# Fitting a nanobody to a DUF721 domain-containing protein

Let's begin with a glutamate. It is the lone acidic side chain at our binding site, on a helix otherwise rich in leucine, isoleucine and phenylalanine. It belongs to our target, a DUF721 domain-containing protein from Balneolaceae.

Here is the target: MRFDTPKSLSSVLEEFIEKFPQKRKLKQGMILSAFAEVVGERMASEVEDLHFEGTKLAIKVKHPSWRAEIHANRFSIAKRLNSKVKGDVVSDIIVRS

And here is the starting nanobody: EVQLQESGGGLVQAGGSLRLSCAASGSIGSMSLMGWYRQAPGKQREVVAVILNEELINYVDSVKGRFTISRDNAKNTVYLQMNSLKPEDTAVYYCNVYDLLTRRDAEWGKGTLVTVSS

The predicted pose of the binder on its target:
Amino acid sequence: MRFDTPKSLSSVLEEFIEKFPQKRKLKQGMILSAFAEVVGERMASEVEDLHFEGTKLAIKVKHPSWRAEIHANRFSIAKRLNSKVKGDVVSDIIVRS
Amino acid sequence: EVQLQESGGGLVQAGGSLRLSCAASGSIGSMSLMGWYRQAPGKQREVVAVILNEELINYVDSVKGRFTISRDNAKNTVYLQMNSLKPEDTAVYYCNVYDLLTRRDAEWGKGTLVTVSS
Repeated sequence: MRFDTPKSLSSVLEEFIEKFPQKRKLKQGMILSAFAEVVGERMASEVEDLHFEGTKLAIKVKHPSWRAEIHANRFSIAKRLNSKVKGDVVSDIIVRS
Repeated sequence: EVQLQESGGGLVQAGGSLRLSCAASGSIGSMSLMGWYRQAPGKQREVVAVILNEELINYVDSVKGRFTISRDNAKNTVYLQMNSLKPEDTAVYYCNVYDLLTRRDAEWGKGTLVTVSS
């Protein structure tokens, strides 16, 4: 894959990444790193653990009120996370205690 | 601002080996893709290899099996071990750092020249 000044490194790398054998794992890592930005610092500070179980994002939260809040917004959160990485990586969100 | 310093180039006979190093100064994000690129005279710059971590590595087909990319996150340094070098590997080799979340790269460094003689 080749590039020069009119074609930025970002555009070339995005094409290269789409052909990456493990692009799903890459995009899952991006989601984990971007989570706080997507949901905001207040909600993110209540999350004790965040990891993927297959295509599902497991979110561990101690306080029942925050668990209910995340669950109520789980489809919106998943959509925003997937938009961040330009892919359908999060299939569902599982809120755990 | 991230600054890059490539090193390790030189003149080598075909079939030989070289190890390139690239230190990145400044702050790099947790989702920073490090990579090696090369530009032969009169040609466009091409992707050689990219690495996020030991599980997320990719190479251009022409170097698979001959080149190995690795990184040391404590030193913000990426390496390229080049074995079984061929004259067509002759180029200036550059590194860059691409933040996958901000989608920004660093300014290109001066690169390091690799010349492979037959």

Numbering runs sequentially along each chain, not by an antibody scheme. Every structure and binding effect here comes from computation rather than experiment.

At the outset, the binder's CDR1 reaches the target helix carrying Met30, CDR2 lies around the target's Phe16 and Phe20, and CDR3 spans the target's Leu9, Glu14, Met30 and Lys86. Each variant mutates the working design, our best binder so far.

## 1. S30G/L56E/R103P

S30G/L56E/R103P is predicted to rank far below the working design, with no reliable pose. The binder's Ser30 only grazes the target, but Leu56 rests on the target's Phe20, Gln22 and Leu26, and Arg103 pairs with its Glu14. A charge on an oily patch and a lost salt bridge are both plausible causes.

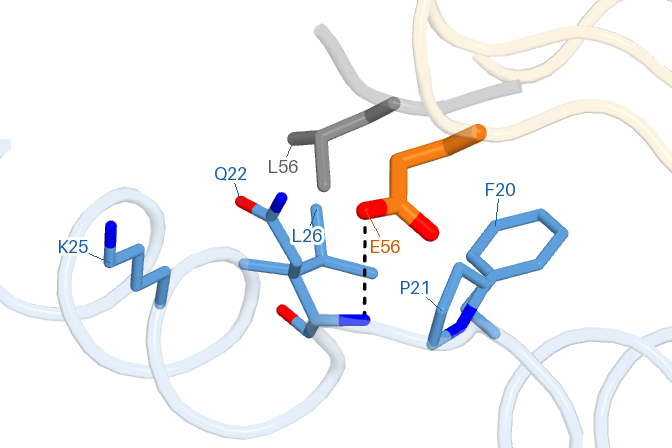
L56E beside the target's Phe20, Gln22 and Leu26, with the old side chain gray, the new one orange and target residues blue. Dashes in these pictures mark polar contacts in a single prediction; the text counts only contacts that most of the models share.

## 2. Y98N

The Y98N variant is expected to bind less tightly than the working design. The binder's Tyr98, in CDR3, lies against the target's Ser10 and Leu13. Asparagine yields no dependable pose, probably because a small amide cannot cover that surface.

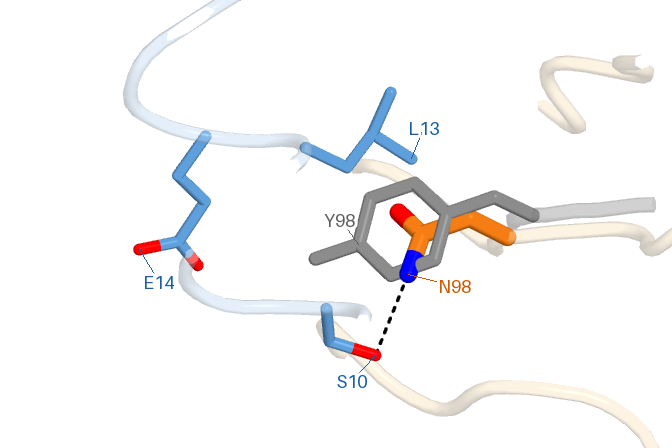
Y98N with the target's Ser10, Leu13 and Glu14.

## 3. Y98K

When we introduce Y98K, predicted binding weakens, and the pose is uncertain. Lysine offers length and a charge that might suit the target's Glu14, yet apparently neither replaces a broad ring against its Leu13.

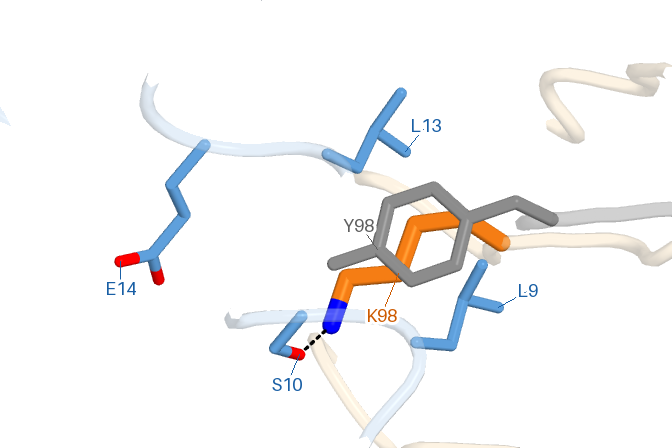
Y98K with the target's Leu9, Ser10, Leu13 and Glu14.

## 4. E55Q/N58V/Y98L

E55Q/N58V/Y98L greatly destabilizes the modelled complex, leaving no trustworthy pose. In CDR2, Glu55 gives up the charge that pairs with the target's Lys25, and Asn58 changes beside the target's Phe16 and Phe20. The binder also loses its Tyr98 ring, so we cannot single out a cause.

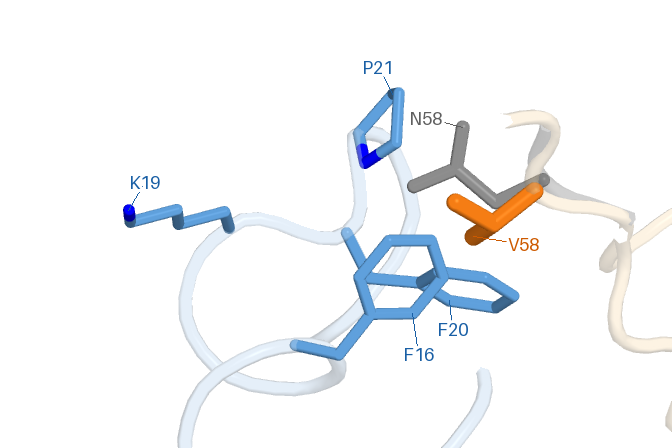
N58V near the target's Phe16 and Phe20, with the variant overlaid on the earlier design's pose.

## 5. L52M/Y59F/R103F

The prediction for L52M/Y59F/R103F falls far below the working design, with no settled pose. The binder's Leu52 and Tyr59 only brush the target. Suspicion therefore falls on position 103, where phenylalanine cannot reproduce arginine's bonds to the target's Glu14 and Lys84 backbone.

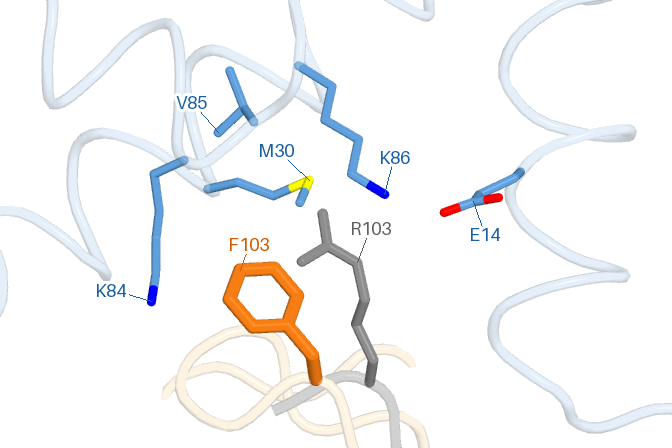
R103F with the target's Glu14, Lys84 and Lys86.

## 6. I57M

The I57M variant is predicted to bind about as tightly as the working design. The binder's Ile57 has no lasting contact, and methionine merely skims the target's Phe20 and Pro21. Nearby, the binder's Asn58 gains a backbone hydrogen bond to the target's Lys19, while Leu56 leaves the target's Phe20. We keep isoleucine.

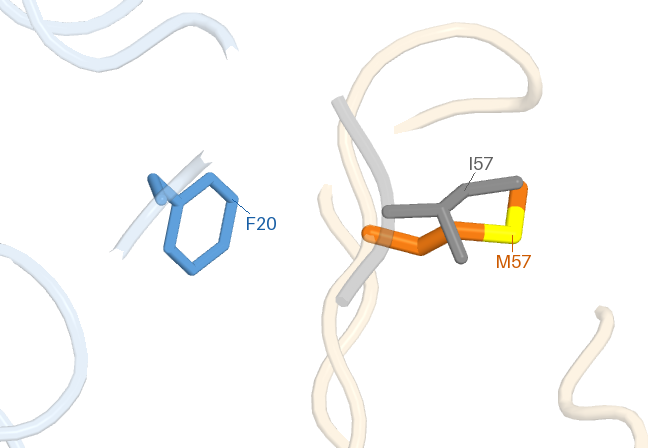
I57M near the target's Phe20.

## 7. N96S/L101F

With N96S/L101F, computed binding is much weaker and no clear pose emerges. In CDR3, Asn96 sits against the target's Leu9, and Leu101 against its Met30 and Ser33. Serine may be too short, or phenylalanine too bulky, or both.

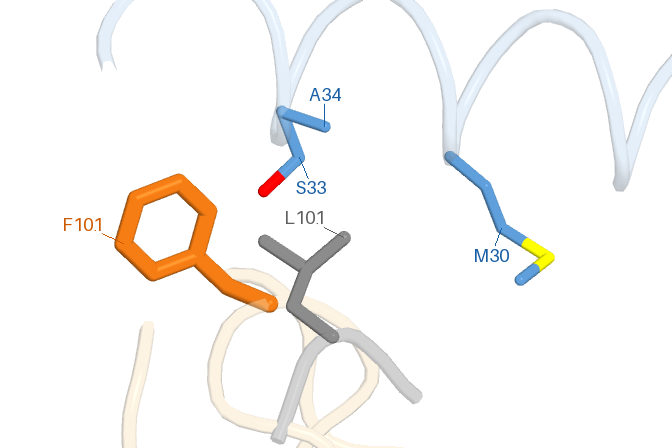
L101F with the target's Met30, Ser33 and Ala34.

## 8. M31Y

M31Y stabilizes the modelled complex. The binder's Met31, in CDR1, touches the target's Gly29, Met30 and Ser33. Tyrosine keeps these, reaches Leu26 and hydrogen-bonds to the Gly29 backbone. Having no side chain, that glycine probably leaves room for a ring to lie close. Although some contacts around the target's Phe16 and Phe20 lapse, this becomes our working design.

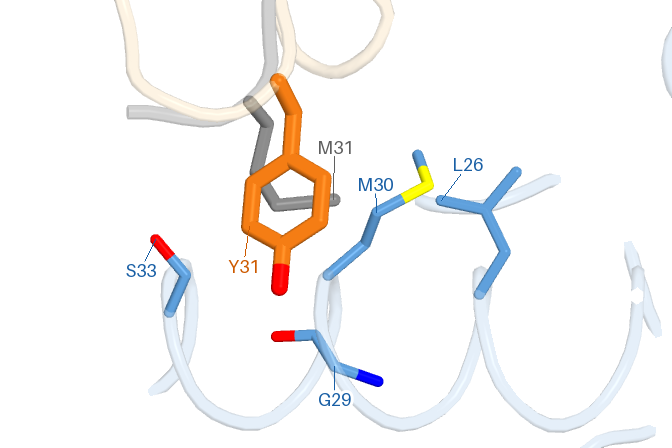
M31Y with the target's Leu26, Gly29, Met30 and Ser33.

## 9. Y31N/E55I/D105I

Computation places Y31N/E55I/D105I far below the working design. The binder's Asn31 touches the target's Met30 and hydrogen-bonds to Ser33, but abandons Leu26 and Gly29. Binder position 55 is marginal before and after, and 105 stays on the target's Leu9, so the missing ring is the likeliest explanation.

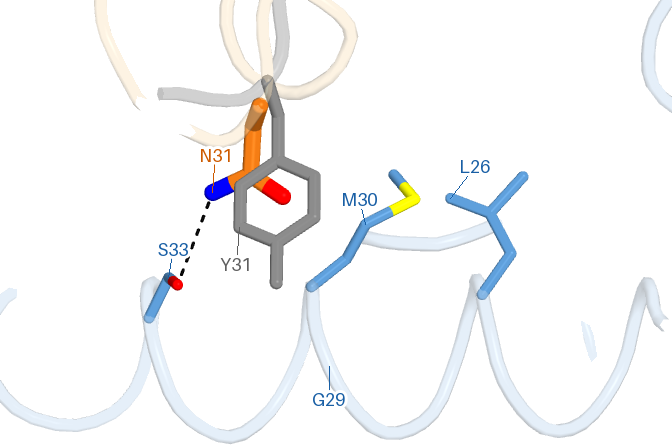
Y31N with the target's Leu26, Gly29, Met30 and Ser33.

## 10. L33G/Y98D/L100Y

The L33G/Y98D/L100Y variant is expected to bind far less tightly, and its pose shifts. The binder's Gly33 and Asp98 largely uncover the target's Leu13, and Tyr98's hydrogen bond to the target's Glu14 disappears. Asp98 bonds to the target's Ser10 instead, and Tyr100 extends to Glu14, but these gains seem a poor trade for nonpolar cover.

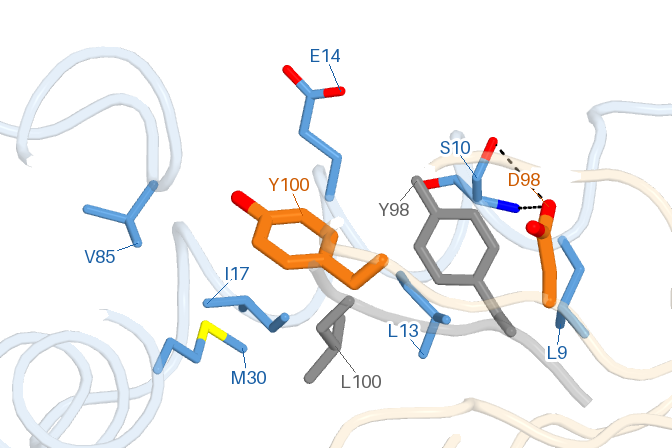
L100Y and Y98D with the target's Ser10, Leu13, Glu14, Ile17 and Met30.

## 11. Y31G

Introducing Y31G sharply weakens predicted binding, and no convincing pose remains. Here the position is tested alone: glycine removes both the ring and its hydrogen bond, suggesting that the binder leans heavily on this grip around the target's Gly29.

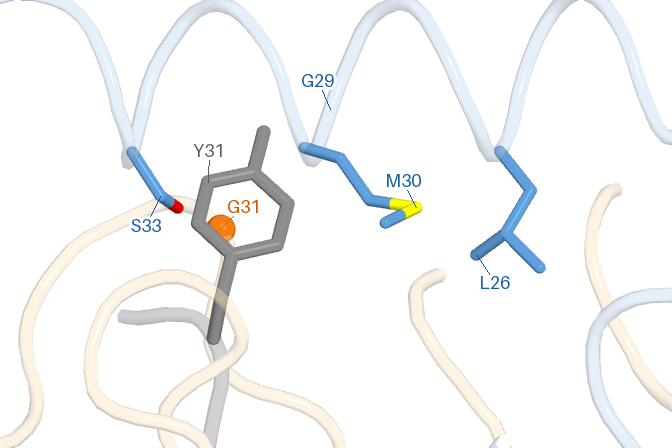
Y31G with the target's Leu26, Gly29, Met30 and Ser33.

## 12. N96T

N96T leaves the predicted stability of the complex essentially unchanged. The binder's Asn96 rests on the target's Leu9, whereas threonine only grazes Leu9 and Leu13. Gains and losses elsewhere appear to cancel, and we keep asparagine.

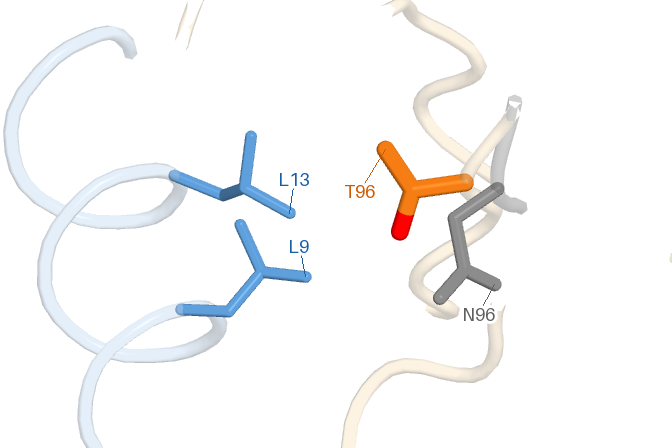
N96T with the target's Leu9 and Leu13.

## 13. Y31G/L33F/D105Y

Y31G/L33F/D105Y is predicted to land far below the working design, without a credible pose. New rings replace the binder residues facing the target's Leu13 and Leu9. But Y31G alone already produces such a drop, so we learn little about them.

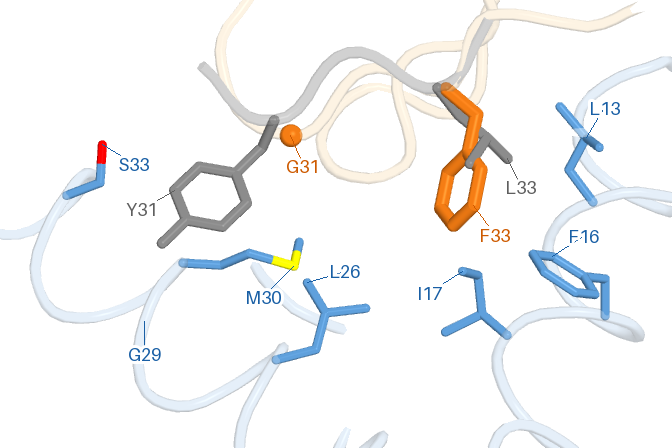
Y31G and L33F near the target's Leu13, Ile17, Gly29 and Met30, with the variant overlaid on the earlier design's pose.

## 14. L56I/N58K/R103H

The L56I/N58K/R103H variant is predicted to bind more tightly. The binder's Ile56 and Lys58 keep their predecessors' contacts, both touching the target's Phe16. His103 trades arginine's salt bridge to the target's Glu14 for a hydrogen bond and retains the bond to the Lys84 backbone. Mostly neutral, it may also ease repulsion from the target's Lys86. We cannot apportion the credit, and all three mutations enter the working design.

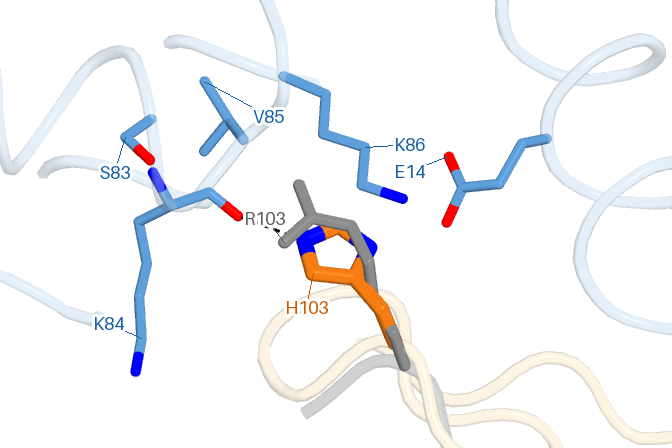
R103H with the target's Glu14, Lys84 and Lys86.

## 15. Y31V/L52I

When Y31V/L52I goes in, modelled binding weakens greatly. The binder's Ile52 keeps the target's Leu26 and adds Phe20, but Val31 holds only the target's Met30. A small hydrophobic group seems unable to stand in for tyrosine, though the CDR2 mutation may contribute.

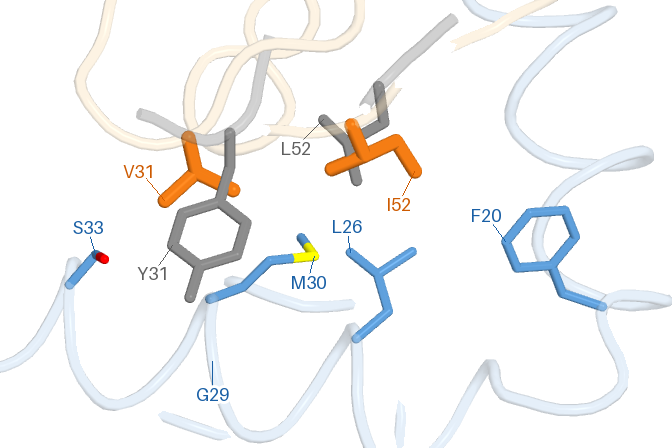
Y31V and L52I with the target's Phe20, Leu26, Gly29, Met30 and Ser33.

## 16. H103N

H103N strongly destabilizes the predicted complex. The binder's His103 bridges the target's Glu14 and Lys84 backbone while resting on Lys86. Asparagine loses those bonds and scarcely reaches the target, and neighboring CDR3 contacts loosen. Since both arginine and histidine span this gap, reach probably matters alongside polarity.

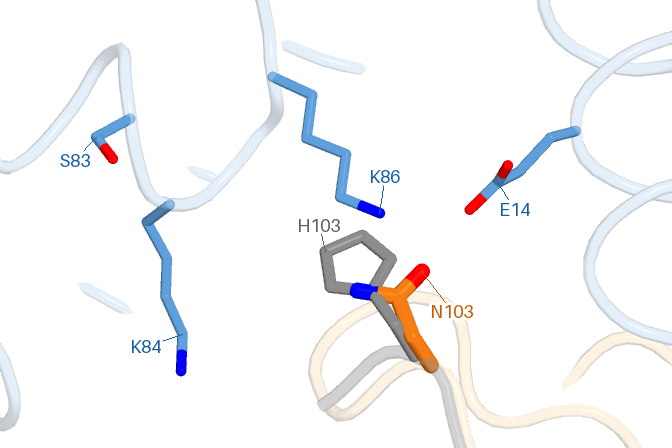
H103N with the target's Glu14, Lys84 and Lys86.

## 17. I56L/L101V/D105Q

For I56L/L101V/D105Q, the prediction is far below the working design. The binder's Leu56 swaps the target's Leu26 for Ile17, and Gln105 stays on the target's Leu9. The shorter Val101 keeps the target's Met30 but loses Ala34 and Lys84, a plausible cost that this variant does not isolate.

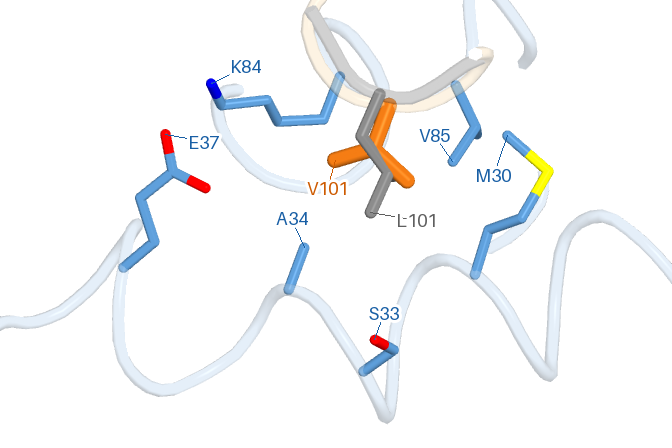
L101V with the target's Met30, Ala34 and Lys84.

## 18. L33I/D105F

The L33I/D105F variant is expected to bind more tightly than the working design. The binder's Ile33 keeps leucine's contacts with the target's Leu13 and Ile17. Where Asp105 touches only the target's Leu9, phenylalanine spreads across Leu9, Ser10 and Leu13. A ring should suit that nonpolar surface better than a carboxylate, but the mutations arrive together, and we carry both forward.

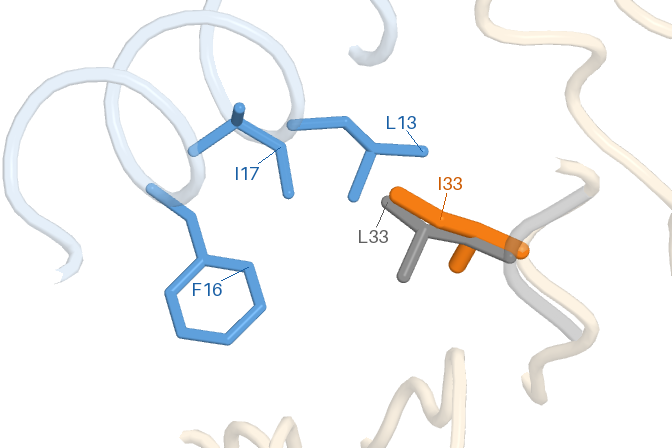
L33I with the target's Leu13, Phe16 and Ile17.

## What this target wants

Our best design carries M31Y/L33I/L56I/N58K/R103H/D105F. Its predicted binding is far better than at the start, and its interface is modelled with confidence.

Here is its sequence: EVQLQESGGGLVQAGGSLRLSCAASGSIGSYSIMGWYRQAPGKQREVVAVILNEEIIKYVDSVKGRFTISRDNAKNTVYLQMNSLKPEDTAVYYCNVYDLLTHRFAEWGKGTLVTVSS

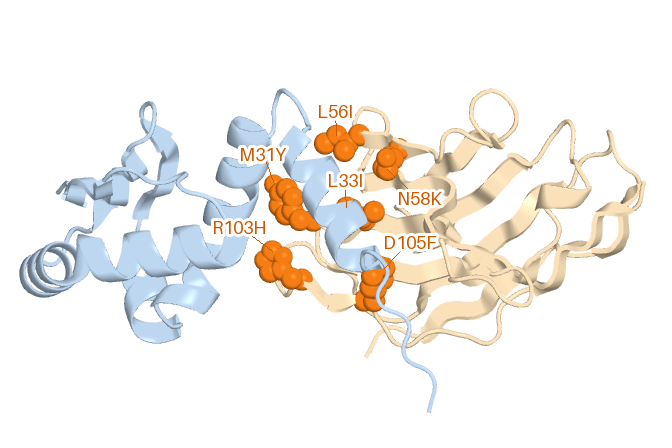
The final complex, with the target pale blue, the binder pale orange and side chains that differ from the start as orange spheres.

The predictions favor broad cover of the target's helices. The clearest evidence is for tyrosine at binder position 31, over the target's Leu26, Gly29, Met30 and Ser33, and at 98, against its Ser10, Leu13 and Glu14. At 103, they favor a hydrogen-bond donor long enough to link the target's Glu14 and Lys84 backbone, with histidine in the best design.

Support elsewhere comes from combined mutations. It points to aliphatic side chains at binder positions 33 and 56, facing the target's Leu13 and Phe16 respectively, leucines at 100 and 101 on its Met30, and phenylalanine at 105 over its Leu9.

The predictions disfavor shrinking either tyrosine, placing lysine at 98 or shortening 103. More tentatively, they warn against acidic groups on the nonpolar patches and nonpolar residues at 103.